# Residue replacements in a minibinder for general stress protein 26

The starting design is a 66-residue helical minibinder modelled against general stress protein 26 from *Salegentibacter*. All structures and binding effects described here come from computation, and none is an experimental observation.

Target sequence: MTNLVESIKTGMLITCLSDRPLNVVPMTTKKIDGEGNIWFLSRLDSSQNCNIAQEPEIQLLYSAPNNKEFISIYGMASISLNPEKLKELYHTSDDAWFTGLDDPNLTAIKVIPKQSYYWDEKRNNYADPFASDRIPEKDKIRTGEKGKLQL

Starting binder: SRKKIMKVLKFLVKLLEKAKGTKNYKRAQKFVEDTLDELQKLNKETIDYVLDNQDEILKKFGLPPQ

The binder's first helix runs from the target's Cys50 and Gln54, past Asp45, to the loop around Pro104, with binder Arg2 and Lys10 forming salt bridges to target Asp19 and Asp45. Its second helix covers the target's Leu44, Ala53, Ile79 and Leu81. Each design is compared with the parent sequence, the best one so far.

## 1. Ile5Thr/Glu17Arg/Glu33Gln

Ile5Thr/Glu17Arg/Glu33Gln comes out ahead in the prediction and becomes the parent sequence. In the first helix, Thr5 keeps isoleucine's contacts with target Cys50 and Gln54 and adds a hydrogen bond to Gln54, while Arg17 still rests on target Pro104. In the second, Gln33 bonds to the target backbone at Ile79 and Leu81, where glutamate reached Leu81 and Asn82. Shedding negative charge may suit this aspartate-rich site, but no replacement can be credited alone.

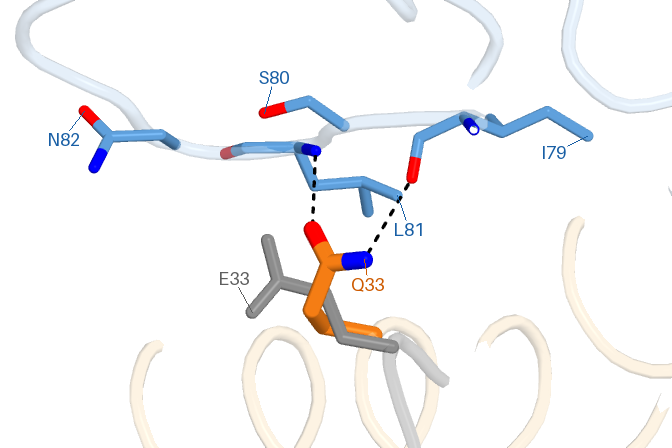
Glu33Gln beside target Ile79, Leu81 and Asn82, with the old side chain gray, the new one orange and the target's residues blue. Here and below, any dashes link polar atoms that lie close in one sampled model; the text counts only contacts that most of the models share.

## 2. Arg2Leu/Lys20Tyr/Leu36Glu

With Arg2Leu/Lys20Tyr/Leu36Glu, the design falls far behind in the prediction and cannot be placed reliably. The binder gives up Arg2's salt bridge to target Asp19 and Lys20's to Asp102. It also puts a charge where Leu36 covered the target's nonpolar Leu44 and Ile79. Any of these could be responsible.

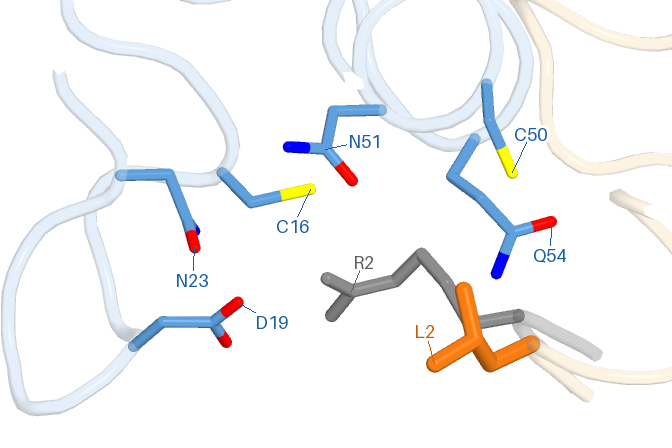
Arg2Leu laid onto the parent's pose, near target Cys16, Asp19 and Asn51.

## 3. Gln29Glu/Val32Phe

Gln29Glu/Val32Phe also comes out far behind, with no dependable modelled pose. In the second helix, Gln29 only grazes target Leu81, while Val32 sits against it. A phenyl ring may be too bulky there, although the added negative charge could contribute.

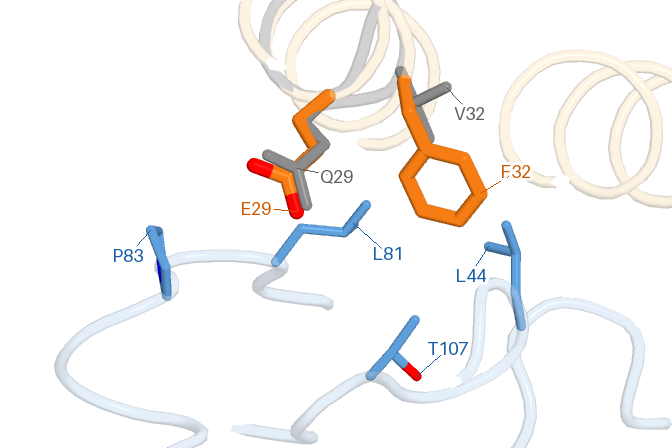
Gln29Glu/Val32Phe laid onto the parent's pose, near target Leu44 and Leu81.

## 4. Gln29Lys/Asp48Lys

The prediction puts Gln29Lys/Asp48Lys ahead, and both replacements are carried forward. Lys29 brushes target Leu81 as glutamine did, and position 48, in the third helix, has no lasting target contact before or after. Binder Arg2 even loses its contact with target Cys16. Direct contacts do not explain the gain, which may reflect a more positive binder facing acidic loops.

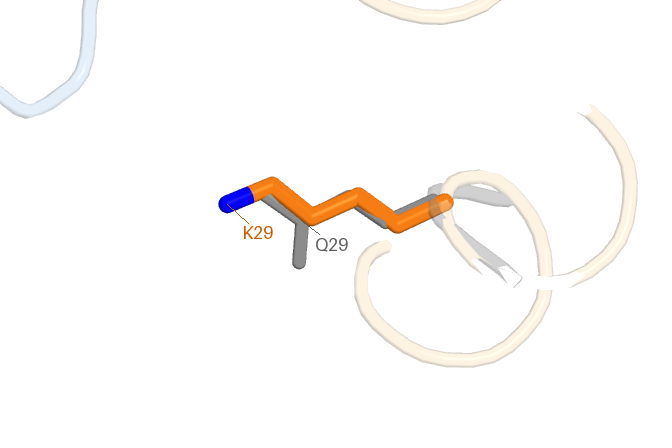
Gln29Lys, with no target residue close enough to be drawn.

## 5. Leu9Asn/Leu39Trp

Leu9Asn/Leu39Trp lands far behind in the prediction, and its placement is uncertain. In the parent, Leu9 lies against the target's Asp45, Asn49 and Cys50, and Leu39 against Ala53. Asparagine offers less nonpolar surface and tryptophan needs more room, so either could spoil the fit.

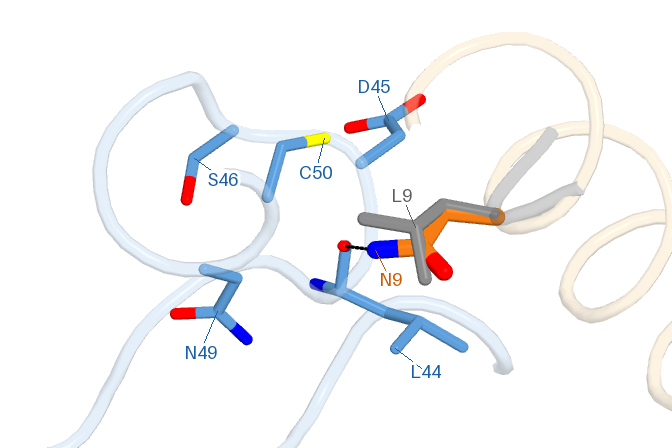
Leu9Asn near target Asp45, Asn49 and Cys50.

## 6. Lys10Asn/Val32Phe

Combining Lys10Asn with Val32Phe leaves the design far behind, without a trustworthy predicted pose. Neutral Asn10 cannot keep the salt bridge to target Asp45. Phe32 has now accompanied a large setback with different partners, which suggests crowding near target Leu81 without proving it.

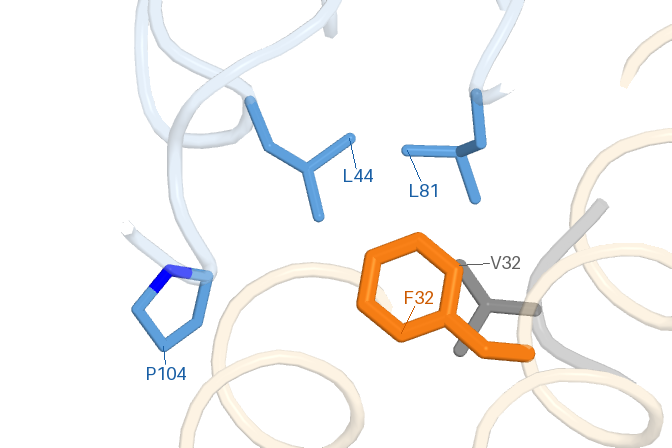
Val32Phe near target Leu44, Leu81 and Pro104.

## 7. Gln33Glu/Gln40Pro

For Gln33Glu/Gln40Pro, the prediction comes out far behind the parent. Gln40's hydrogen bonds to the target backbone at Ile52, Ala53 and Ala77 give way to a proline contact with Pro56. Glu33 loses the bonds to target Ile79 and Leu81, and the binder shifts. Since the starting design accommodates Glu33, proline is the likelier cause: it cannot donate hydrogen bonds and tends to disrupt helices.

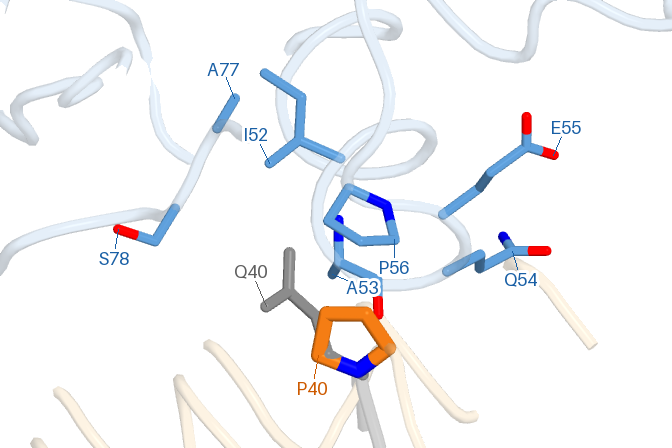
Gln40Pro near target Ile52, Ala53, Pro56 and Ala77.

## 8. Leu9Glu/Leu16Phe

Leu9Glu/Leu16Phe trails far behind in the prediction, with no well-defined pose. Glu9 would bring a carboxylate into leucine's place beside target Asp45, probably causing repulsion. Further along the first helix, Phe16 adds bulk where leucine meets target Pro104, and its share of the loss is unknown.

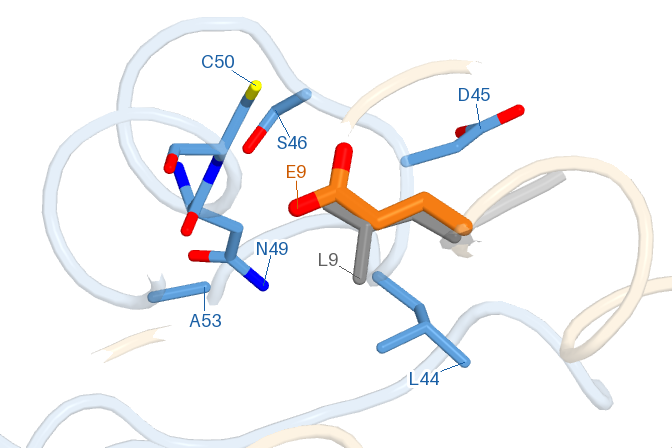
Leu9Glu laid onto the parent's pose, near target Asp45, Asn49 and Cys50.

## 9. Arg17Tyr/Asp34Lys

Arg17Tyr/Asp34Lys comes out ahead in the prediction, giving a new parent sequence. Tyr17 keeps the contact with target Pro104 and gains a hydrogen bond to Asp103, a plausible fit for a ring bearing a hydroxyl. Binder Lys10 adds close contact with target Asp45, while Leu16 draws away from Pro104. Position 34 makes no persistent target contact with either residue, though its charge reversal may share in the gain.

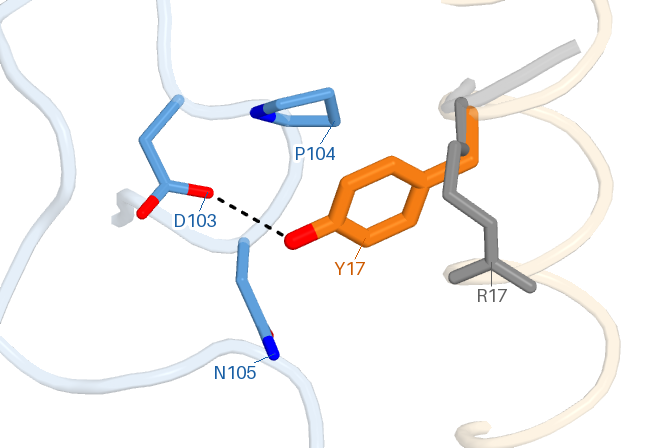
Arg17Tyr beside target Asp103, Pro104 and Asn105.

## 10. Ser1Asn/Gln40Leu

The prediction places Ser1Asn/Gln40Leu behind the parent. Terminal Asn1 skims target Gln54 just as serine did. Leu40 still touches the target's Ala53 and Pro56 but loses glutamine's hydrogen bonds, and binder Leu39 parts from Ala53. Nonpolar contact seems a poor substitute for an amide facing exposed backbone.

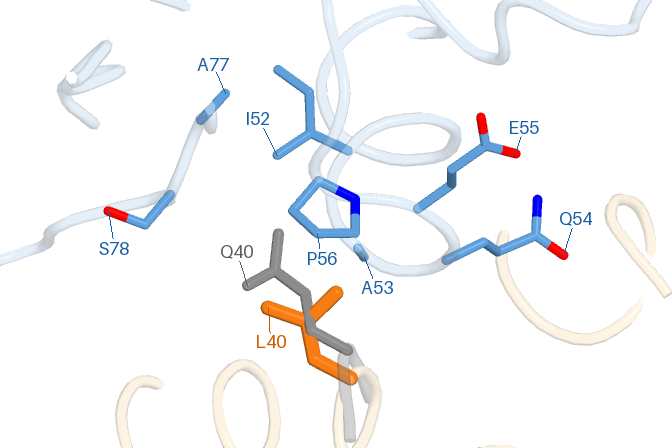
Gln40Leu near target Ile52, Ala53, Pro56 and Ala77.

## 11. Arg2Asn/Leu9Glu

Arg2Asn/Leu9Glu falls far behind, and the model finds no reliable arrangement. Short, neutral Asn2 cannot reproduce arginine's salt bridge to target Asp19, and Glu9 again sets an acid beside target Asp45. Their effects cannot be separated.

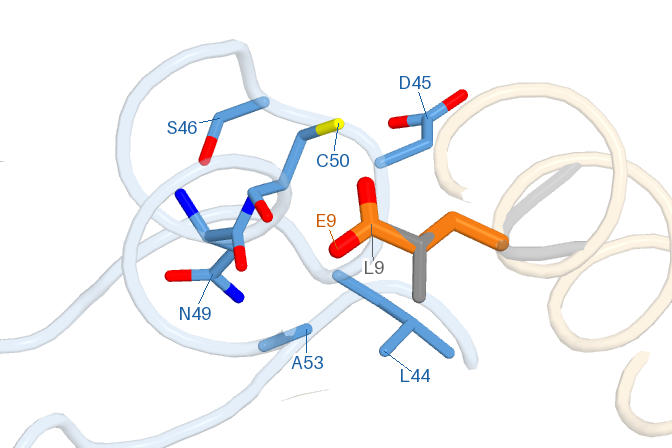
Leu9Glu laid onto the parent's pose, beside target Leu44, Asp45 and Cys50.

## 12. Ser1Tyr/Leu9Gly/Lys20Leu

With Ser1Tyr/Leu9Gly/Lys20Leu, the prediction is far behind and the pose unresolved. Position 1 is peripheral in the parent. Gly9, however, removes the side chain covering target Asn49 and Cys50 and may loosen the helix. In the following loop, Leu20 lacks the amine that bonded to the backbone of target Asp102.

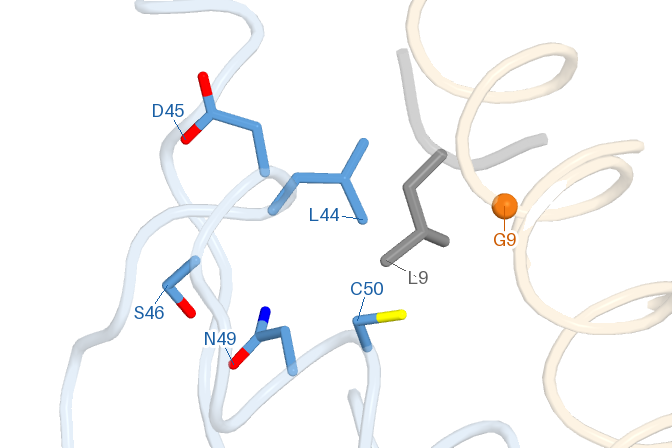
Leu9Gly near target Asp45, Asn49 and Cys50.

## 13. Arg2Tyr/Leu9Asp/Lys29Gln

Arg2Tyr/Leu9Asp/Lys29Gln comes out far behind in the prediction. Tyr2 touches the target's Ser47 and Cys50 but loses the links to Asp19, Asn51 and Gln54. Asp9 makes only glancing contact where leucine fitted closely, and Gln29 remains marginal. Binder Thr5 also loses its bond to target Gln54. The weakened contacts of the first helix are the probable cause.

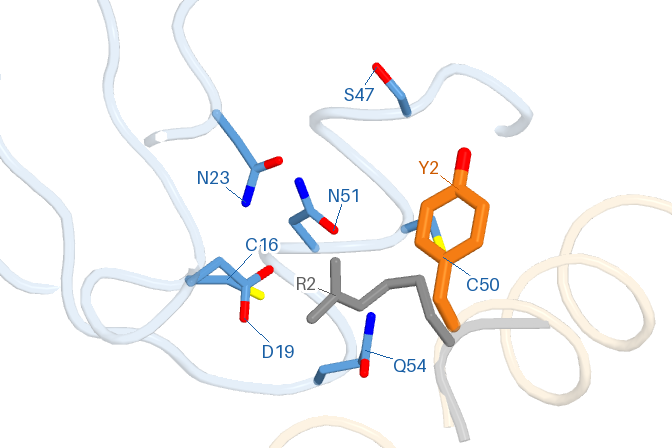
Arg2Tyr near target Asp19, Ser47, Cys50 and Asn51.

## 14. Leu16Arg/Lys20Gln

The prediction leaves Leu16Arg/Lys20Gln far behind. Arg16 engages the target more than leucine did, touching Leu81 and Pro104 and bonding to the backbone of Pro104 and Leu106. Gln20 keeps only the backbone bond to target Asp102. The binder shifts, and its Arg2 and Thr5 lose their bonds to target Gln54, so the local gains may come at the expense of the helix's other end.

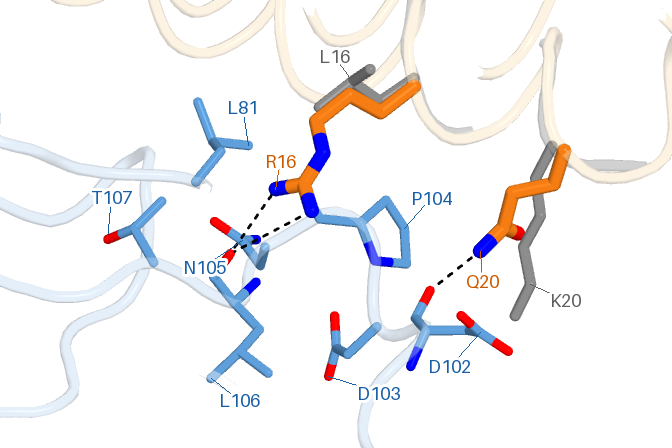
Leu16Arg/Lys20Gln near target Leu81, Asp102, Pro104 and Leu106.

## 15. Leu12Arg/Leu36Tyr

Leu12Arg/Leu36Tyr drops far behind in the prediction. The binder adopts a different pose, with Tyr36 against target Ile141 and Leu149 instead of Leu44 and Ile79. Arg12 holds no stable contact, whereas leucine lightly touched target Leu44. The original nonpolar patch may not accommodate the added charge or bulk.

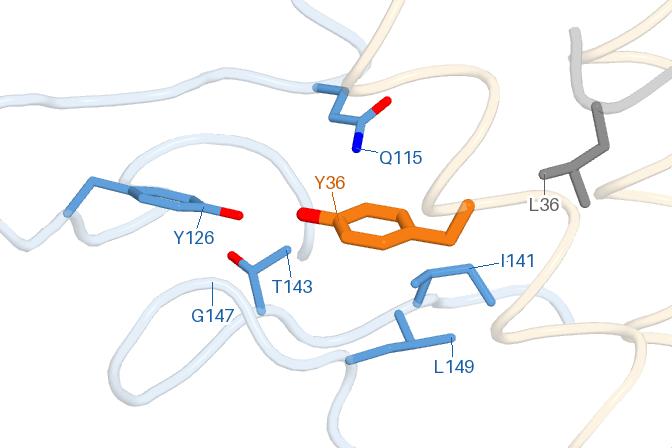
Leu36Tyr near target Ile141 and Leu149, with the old binder laid onto the new pose.

## 16. Arg2Glu/Thr5Leu

Arg2Glu/Thr5Leu comes out far behind in the prediction. Glu2 loses the salt bridge to target Asp19, which it would tend to repel, and only brushes Cys50, Asn51 and Gln54. Leu5 keeps threonine's contacts but cannot hydrogen-bond to target Gln54. Because the starting design tolerates a nonpolar residue at position 5, the charge reversal is the stronger suspect.

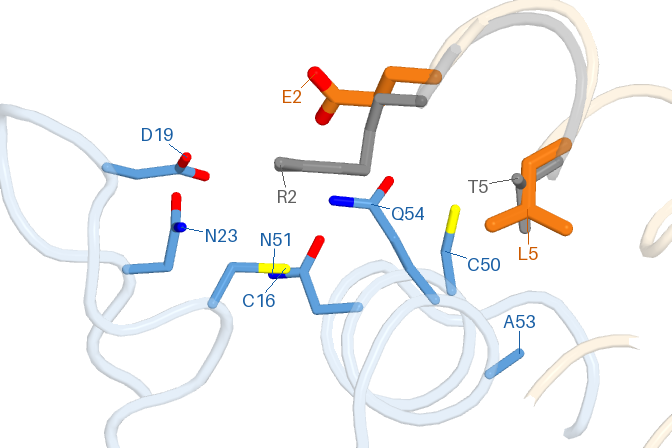
Arg2Glu/Thr5Leu near target Asp19, Cys50, Asn51 and Gln54.

## What the target favors

Design 9 is the best overall, coming out far ahead of the start with a confidently predicted interface. It carries Ile5Thr/Glu17Tyr/Gln29Lys/Glu33Gln/Asp34Lys/Asp48Lys.

Final binder: SRKKTMKVLKFLVKLLYKAKGTKNYKRAKKFVQKTLDELQKLNKETIKYVLDNQDEILKKFGLPPQ

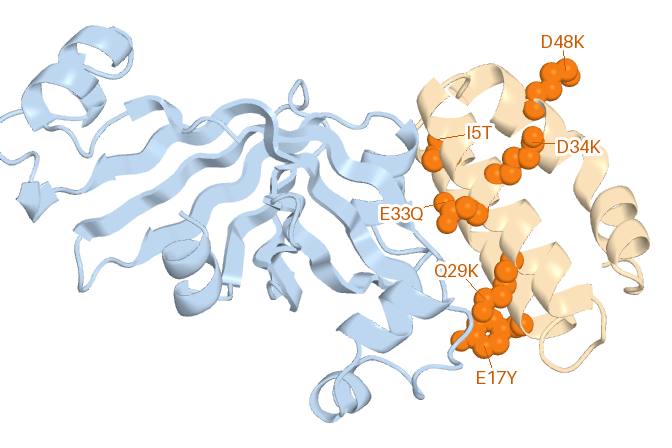
The final complex, with the target pale blue, the binder pale orange and the side chains that differ from the start as orange spheres.

The predictions favor a nonpolar center flanked by polar anchors, though every replacement was tested alongside others. In the center, binder Met6, Leu9, Val13, Val32, Leu36 and Leu39 supply aliphatic side chains around the target's Leu44, Cys50, Ala53, Ile79 and Leu81. Basic Arg2, Lys10 and Lys20 meet target Asp19, Asp45 and Asp102. The hydroxyls of Thr5 and Tyr17 suit target Gln54 and Asp103, while the amides of Gln33 and Gln40 suit its exposed backbone. Extra lysines outside the main contacts also accompany predicted gains.

The predictions disfavor removing the basic anchors, placing polar residues or glycine at binder position 9, and adding aromatic bulk at 32, 36 or 39. They also argue against charged residues at 12, 16 or 36, and against giving up the hydrogen bonds of Gln40.